The target is thymidylate kinase from Gammaproteobacteria.

Target sequence: MQTRGRFITLEGGEGVGKSTNLGLVCDFLEARGIEVVRTREPGGTPRAEAIRELLLDPTPGEPLSGDAELLLVFAARAQHLELKIRPALERGAWVVCDRFTDATFAYQGGGRGIDAERIAMLETLVQQGLQPDLTLLLDMSVEAAQARVVARGGERDRFERERGEFFAAVRESYLQRARAAPQRFAIVDASRSLDAVGESIEQCLTQRLAAWT

Starting binder sequence: MSEEEELEEFAEDLREFAKVKSEEGSKKGEEVLKEISEKYKDNEKLREILRQYAKLIRMIDDDD

A model of the two together, with the target as the first chain:
Amino acid sequence: MQTRGRFITLEGGEGVGKSTNLGLVCDFLEARGIEVVRTREPGGTPRAEAIRELLLDPTPGEPLSGDAELLLVFAARAQHLELKIRPALERGAWVVCDRFTDATFAYQGGGRGIDAERIAMLETLVQQGLQPDLTLLLDMSVEAAQARVVARGGERDRFERERGEFFAAVRESYLQRARAAPQRFAIVDASRSLDAVGESIEQCLTQRLAAWT
Amino acid sequence: MSEEEELEEFAEDLREFAKVKSEEGSKKGEEVLKEISEKYKDNEKLREILRQYAKLIRMIDDDD
Repeated sequence: MQTRGRFITLEGGEGVGKSTNLGLVCDFLEARGIEVVRTREPGGTPRAEAIRELLLDPTPGEPLSGDAELLLVFAARAQHLELKIRPALERGAWVVCDRFTDATFAYQGGGRGIDAERIAMLETLVQQGLQPDLTLLLDMSVEAAQARVVARGGERDRFERERGEFFAAVRESYLQRARAAPQRFAIVDASRSLDAVGESIEQCLTQRLAAWT
Repeated sequence: MSEEEELEEFAEDLREFAKVKSEEGSKKGEEVLKEISEKYKDNEKLREILRQYAKLIRMIDDDD
């Protein structure tokens, strides 16, 4: 009430149950009387959603360059921060956001190979030091990740192999960021049952609420 | 088929992938993506564009 709200992000690869657990986080906080703004990136405001649509719309024969893609993602983030996230936090509301800059390091960085220093420059420019108070990283176990990476390769299976390598790079980039900021990240083993994942998240939130209040 | 016609058909195929992924989920989207990859198996330029587009779509539009 007298303090700025908390900024919580959910991160993770495909199939880790992010949408379901986003709802669980929001419900947990609302049950405790916290005003929650649920949002997503890229998006969250009319202009940020228009930028999302631009990213999604293919132009025949003209792929987005890596720089254009990166700049558009950060343009949407700048709009989202200024018009939705910062105002909510300033009034004491908590923001629960489906992906944020950690995803840009993971997907554009790890997955697409864009230099992390270029991403960090834009992070500094756009966020001006703002970071999530907590990032819930929904992570698959080593065995599940290894199954994806070691799928049988061959020329006819090249597409599946490249998909596996992409998600392995995304995962490794997320884990590197978590290791560099262990107080901000909470890694949740998404290979467990839905109930076990939910319990882990609720335990994490209980501990964090106690620390922040 | 002219190059322009092929490029327009390819863009329509990419929109179909994104639509199916959004409306029917990542599993169905990946099936469409694999079909597109096979359809253009003899055009490595378009297959590279497909791979880059898929990487972006996976970041934006993920599945529970």

All structures and outcomes here are computed predictions, not measurements.

What happens when the binder's Lys21 to Pro, Gln52 to Glu and Lys55 to Arg are combined? Lys21, in helix 1, forms a salt bridge with target Glu14. In helix 3, Gln52 hydrogen-bonds to target Arg112, and Lys55 lies against target Arg112 and Phe166.

Prediction: The variant ranks far lower, and the starting design remains the parent sequence. No reliable binding arrangement emerges. Proline may disrupt helix 1 while removing its salt bridge, but no replacement can be singled out.

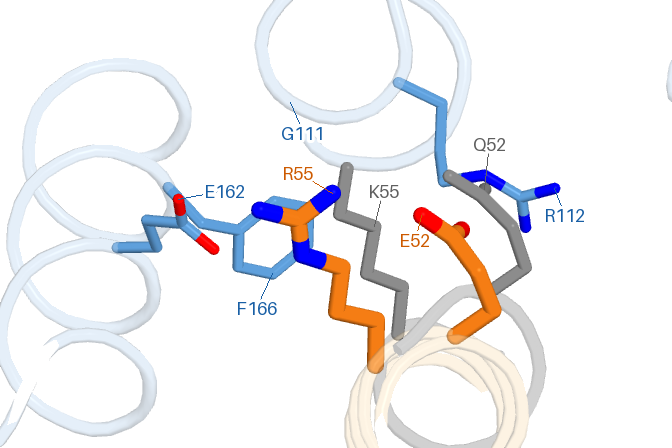
Binder Lys55 to Arg and Gln52 to Glu, with old side chains in gray, new ones in orange, and target Arg112 and Phe166 among the residues in blue. These views use one predicted model apiece and draw its polar contacts as dashes; only those that persist from model to model count as bonds in the text.

How does Ser37 to Pro fare in binder helix 2, where the serine touches target Phe159?

Prediction: The ranking is essentially unchanged, so serine stays. Proline keeps that contact and reaches target Glu155, which also pairs with binder Arg47 and Arg51. Losses elsewhere, including binder Lys34's salt bridge to target Glu160, may offset these additions.

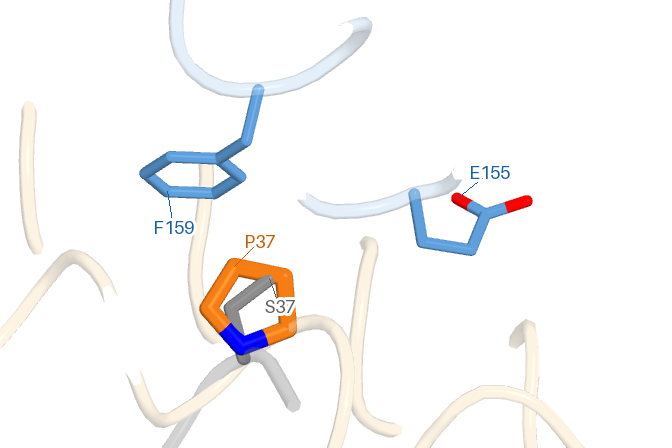
Binder Ser37 to Pro, beside target Glu155 and Phe159.

What follows from Ser37 to Val, Tyr53 to Leu and Arg58 to Phe in the binder? Ser37 touches target Phe159. In helix 3, Tyr53 meets target Leu56 and Pro58, while Arg58 lies against target Arg163, Phe166 and Phe167.

Prediction: A large predicted loss rules out the set. Without a dependable model of the complex, contacts cannot show which replacement is responsible.

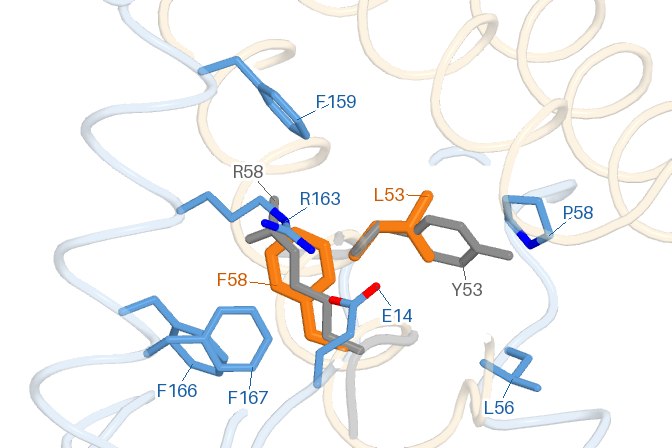
Binder Arg58 to Phe and Tyr53 to Leu, with target Leu56, Pro58, Arg163, Phe166 and Phe167.

What about binder Arg58 to Lys alone? The arginine rests on target Phe166 and Phe167, close to the like charge of target Arg163.

Prediction: This design is predicted to bind more weakly and is dropped. Lysine gains a salt bridge to target Glu14 but loses the packing on both rings and remains near Arg163. Covering this aromatic patch seems to matter more than adding a charge pair.

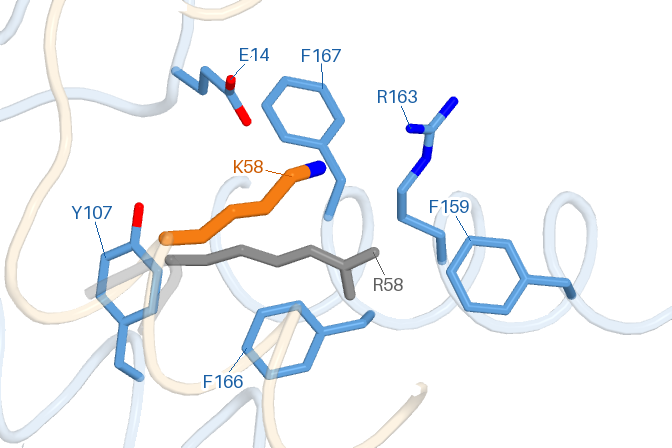
Binder Arg58 to Lys, with target Glu14, Arg163, Phe166 and Phe167.

How does the binder respond to Leu33 to Phe, Tyr53 to Asp and Met59 to Leu? Leu33, in helix 2, contacts target Phe159. Tyr53 hydrogen-bonds to the backbone of target Leu56, and Met59, in helix 3, touches target Tyr107.

Prediction: The combination is expected to reduce affinity sharply and is discarded. The binder cannot be placed with confidence. Putting a charge beside nonpolar target residues may be costly, though Asp53 is not tested alone.

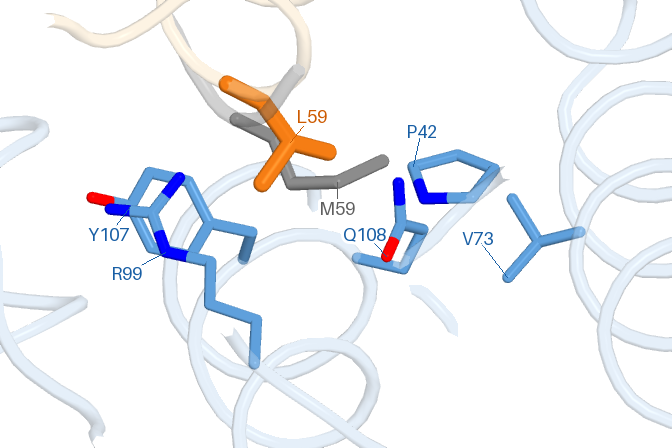
Binder Met59 to Leu, among target Pro42, Val73, Arg99, Tyr107 and Gln108.

What do Lys27 to Arg, Lys55 to Gln and Met59 to Phe do for the binder? Lys27, in helix 2, has no steady partner. Lys55 touches target Arg112 and Phe166, and Met59 meets target Tyr107.

Prediction: The variant ranks higher and becomes the parent sequence, carrying all three replacements. Phe59 contacts target Pro42, Val73, Ala103, Tyr107 and Gln108, and keeps the backbone hydrogen bond to target Arg99. Gln55 still touches Phe166, while Arg27 finds no steady partner. The ring plausibly fills a largely nonpolar pocket better, although removing a positive charge near Arg112 could also help.

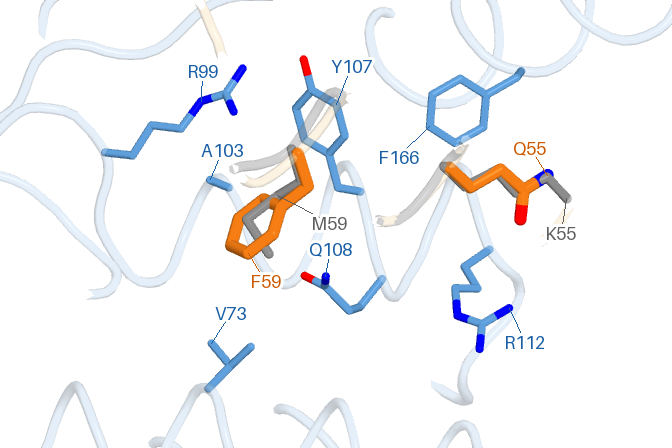
Binder Met59 to Phe and Lys55 to Gln, with target Val73, Ala103, Tyr107, Gln108, Arg112 and Phe166.

What results from Gln55 to Met, Leu56 to Ile and Phe59 to Met in binder helix 3? Gln55 touches target Phe166, binder Leu56 meets target Leu55 and Glu69, and Phe59 occupies the pocket by target Tyr107.

Prediction: Little change in affinity is expected, and the parent sequence stands. Met59 loses most of the ring's pocket contacts, Ile56 keeps leucine's partners, and Met55 spreads across target Tyr107, Arg112 and Phe166. Added packing at position 55 may compensate for the emptier pocket.

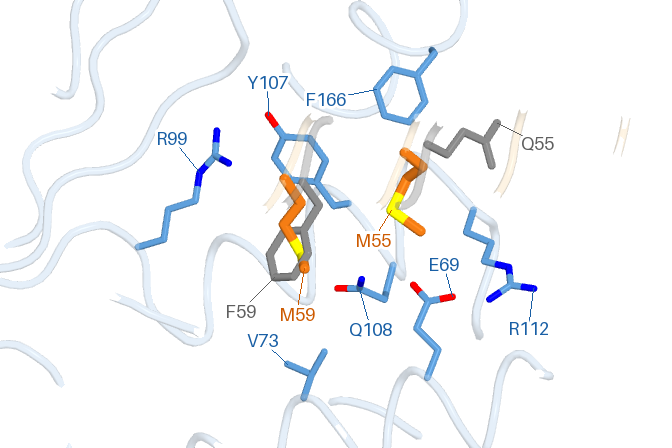
Binder Phe59 to Met and Gln55 to Met, with target Val73, Tyr107, Arg112 and Phe166.

Does Asp63 to Val matter in the binder's terminal loop, where the aspartate only grazes target Gly15?

Prediction: The two designs rank about equally, and aspartate is retained. Valine makes no lasting contact, suggesting that this side chain contributes little to the interface.

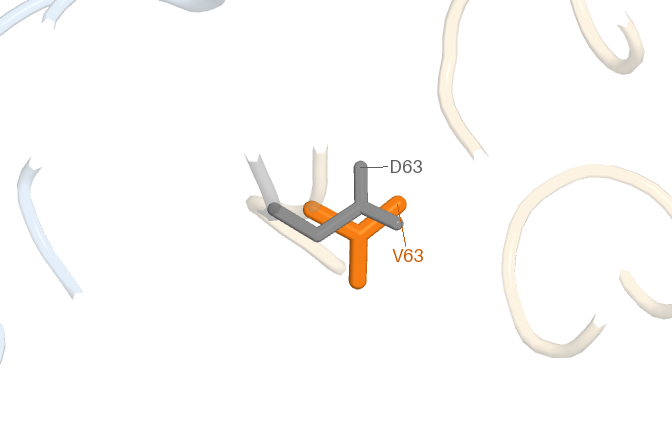
Binder Asp63 to Val, with no target residue near enough to draw.

What is the effect of Ser26 to Lys in binder helix 2, where serine hydrogen-bonds to target Glu14?

Prediction: The result is a predicted loss, so serine stays. Despite its opposite charge, lysine makes no steady contact with Glu14, and binder Lys21 loses its salt bridge there too. A short hydrogen-bonding side chain probably suits the spacing better.

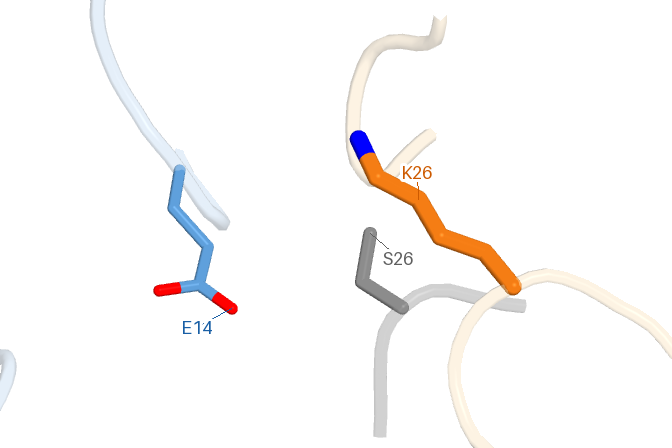
Binder Ser26 to Lys, near target Glu14.

How do Arg47 to Lys, Arg58 to Tyr and Phe59 to Ile fare in binder helix 3? Arg47 forms salt bridges with target Glu155 and Glu162. Arg58 touches target Glu14, Phe166 and Phe167, and Phe59 fills the pocket by target Tyr107.

Prediction: The ranking holds roughly level, and none is kept. Lys47 loses the salt bridges, and Ile59 reaches only target Tyr107 and Gln108 in the pocket. Tyr58 contacts target Glu14, Arg163 and Phe167. The replacements may each matter little, or their effects may cancel.

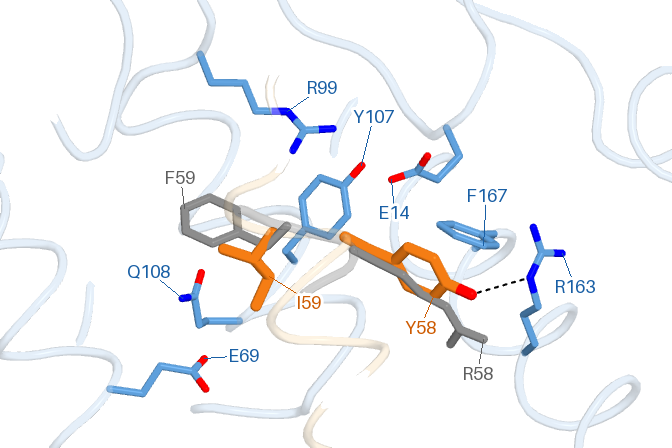
Binder Arg58 to Tyr and Phe59 to Ile, with target Glu14, Tyr107, Gln108, Arg163 and Phe167.

What comes of the binder's Leu7 to Val, Glu30 to Lys and Ser37 to Asp? Leu7, in helix 1, touches target Gly61. In helix 2, Glu30 pairs with target Arg163, while Ser37 meets target Glu155 and Phe159.

Prediction: The variant is predicted to bind more weakly and is set aside. Val7 touches target Pro60 and Gly61, Lys30 switches to target Glu160, and Asp37 scarcely reaches the target. Losing the Arg163 salt bridge or placing an acid near Glu155 could explain the decline, but this round cannot separate them.

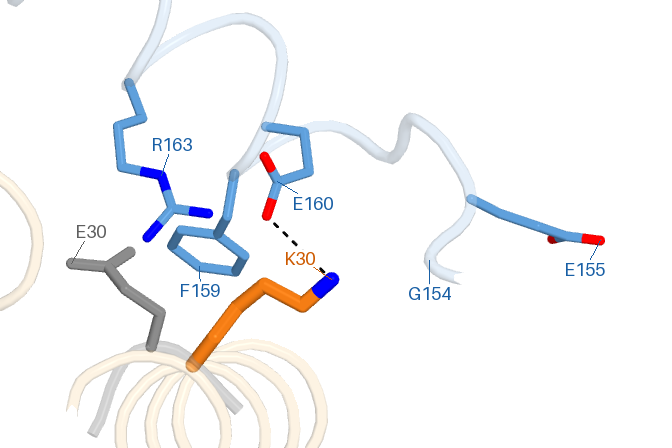
Binder Glu30 to Lys, with target Glu155, Phe159, Glu160 and Arg163.

What does Ile60 to Val do at the end of binder helix 3, where isoleucine nestles against target Pro42, Arg52, Leu55 and Leu56?

Prediction: Computed binding is about the same, and isoleucine remains. Valine keeps those partners and the backbone hydrogen bond to Arg52, so a slightly smaller branched side chain appears sufficient.

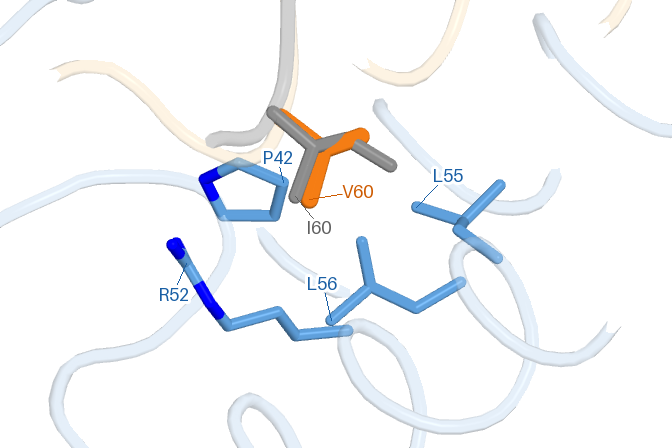
Binder Ile60 to Val, among target Pro42, Arg52, Leu55 and Leu56.

Where does a binder with Glu44 to Trp, Arg47 to Tyr and Tyr53 to Asn rank? Along helix 3, Glu44 pairs with target Arg158, Arg47 pairs with target Glu155 and Glu162, and Tyr53 contacts target Leu56 and Pro58.

Prediction: It ranks alongside the parent sequence and is not adopted. Trp44 has no steady partner, and Asn53 only brushes Pro58. Tyr47 lies against Arg158 and hydrogen-bonds to Glu162. The lost contacts may be dispensable, or offset by new ones such as binder Lys34's salt bridge to target Asp157.

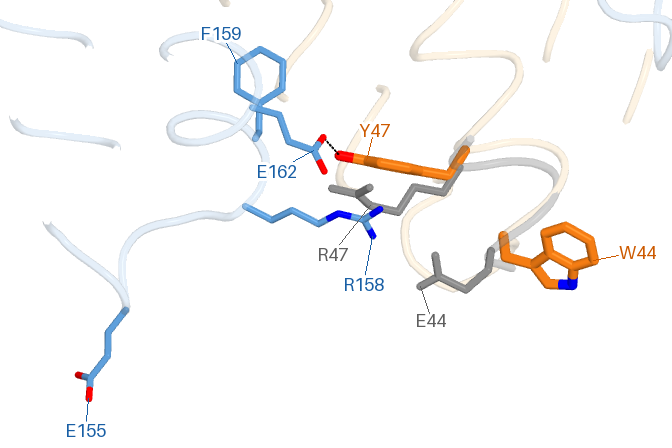
Binder Arg47 to Tyr and Glu44 to Trp, with target Glu155, Arg158, Phe159 and Glu162.

What about Glu38 to Asn in binder helix 2, where glutamate makes only glancing contact with target Glu155 and Arg156?

Prediction: No clear change in affinity is predicted, so glutamate stays. Asparagine has no stable target contact, consistent with a peripheral position.

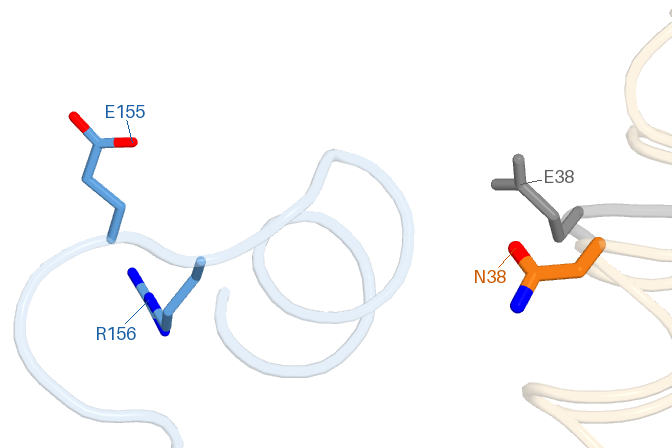
Binder Glu38 to Asn, near target Glu155 and Arg156.

How does binder Arg58 to Tyr fare alone? The arginine contacts target Glu14, Phe166 and Phe167, with the positive target Arg163 nearby.

Prediction: The replacement is expected to enhance affinity and enters the parent sequence. Tyrosine packs against all of these residues, and its backbone hydrogen-bonds to target Arg99. A neutral ring likely covers the aromatic patch without repelling Arg163. This suggests that Lys47, Ile59 or both masked its benefit in the earlier round.

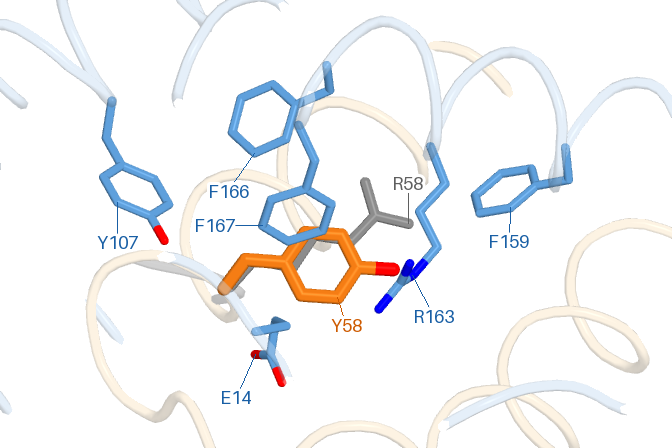
Binder Arg58 to Tyr, with target Glu14, Arg163, Phe166 and Phe167.

What follows from Asp62 to Ser in the binder's terminal loop? The aspartate forms salt bridges with target Lys18 and Arg99 but sits near the negative target Asp98.

Prediction: The ranking hardly moves, and aspartate is kept. Serine hydrogen-bonds to Lys18 and Asp98, so new bonds and relief from repulsion may balance the lost salt bridges.

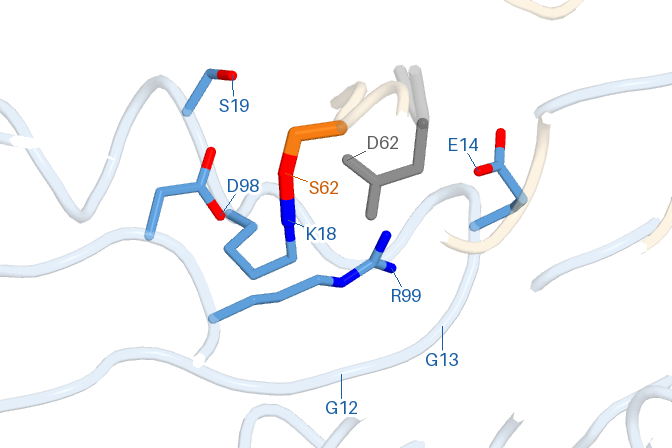
Binder Asp62 to Ser, with target Lys18, Asp98 and Arg99.

The best design overall carries Lys27 to Arg, Lys55 to Gln, Arg58 to Tyr and Met59 to Phe. It ranks far higher than the start and has a confidently modelled interface.

Final binder sequence: MSEEEELEEFAEDLREFAKVKSEEGSRKGEEVLKEISEKYKDNEKLREILRQYAQLIYFIDDDD

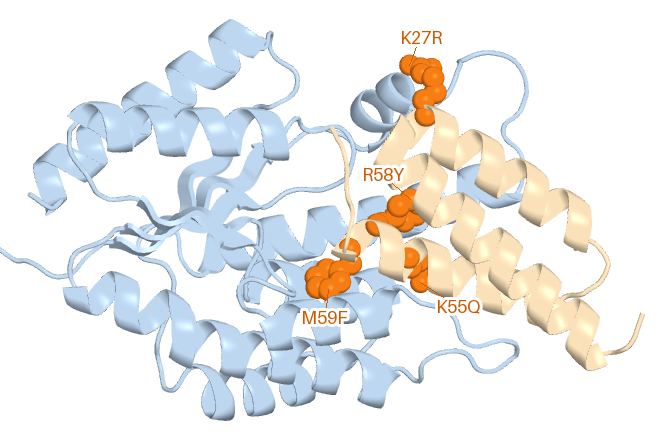
The final complex, with the target in pale blue, the binder in pale orange and side chains that differ from the start as orange spheres.

The predictions favor a binder anchored by the end of helix 3. The clearest preference is for tyrosine at position 58, against target Arg163, Phe166 and Phe167. Phenylalanine at 59 suits the pocket by target Tyr107, although its benefit is never isolated and methionine serves comparably alongside binder Met55 and Ile56. Position 60 accepts isoleucine or valine against target Leu55 and Leu56.

Around this core, the predictions favor a short hydrogen-bonding residue at binder position 26 for target Glu14 and, less certainly, an acid at 30 for target Arg163. Binder positions 38, 62 and 63 tolerate the replacements tried, and 37 accepts proline. The predictions argue against lysine at 26 or 58, even with a target acid nearby. The combinations containing proline at 21, or leucine or aspartate at 53, are also best avoided, though none of those residues is shown to cause the predicted loss alone.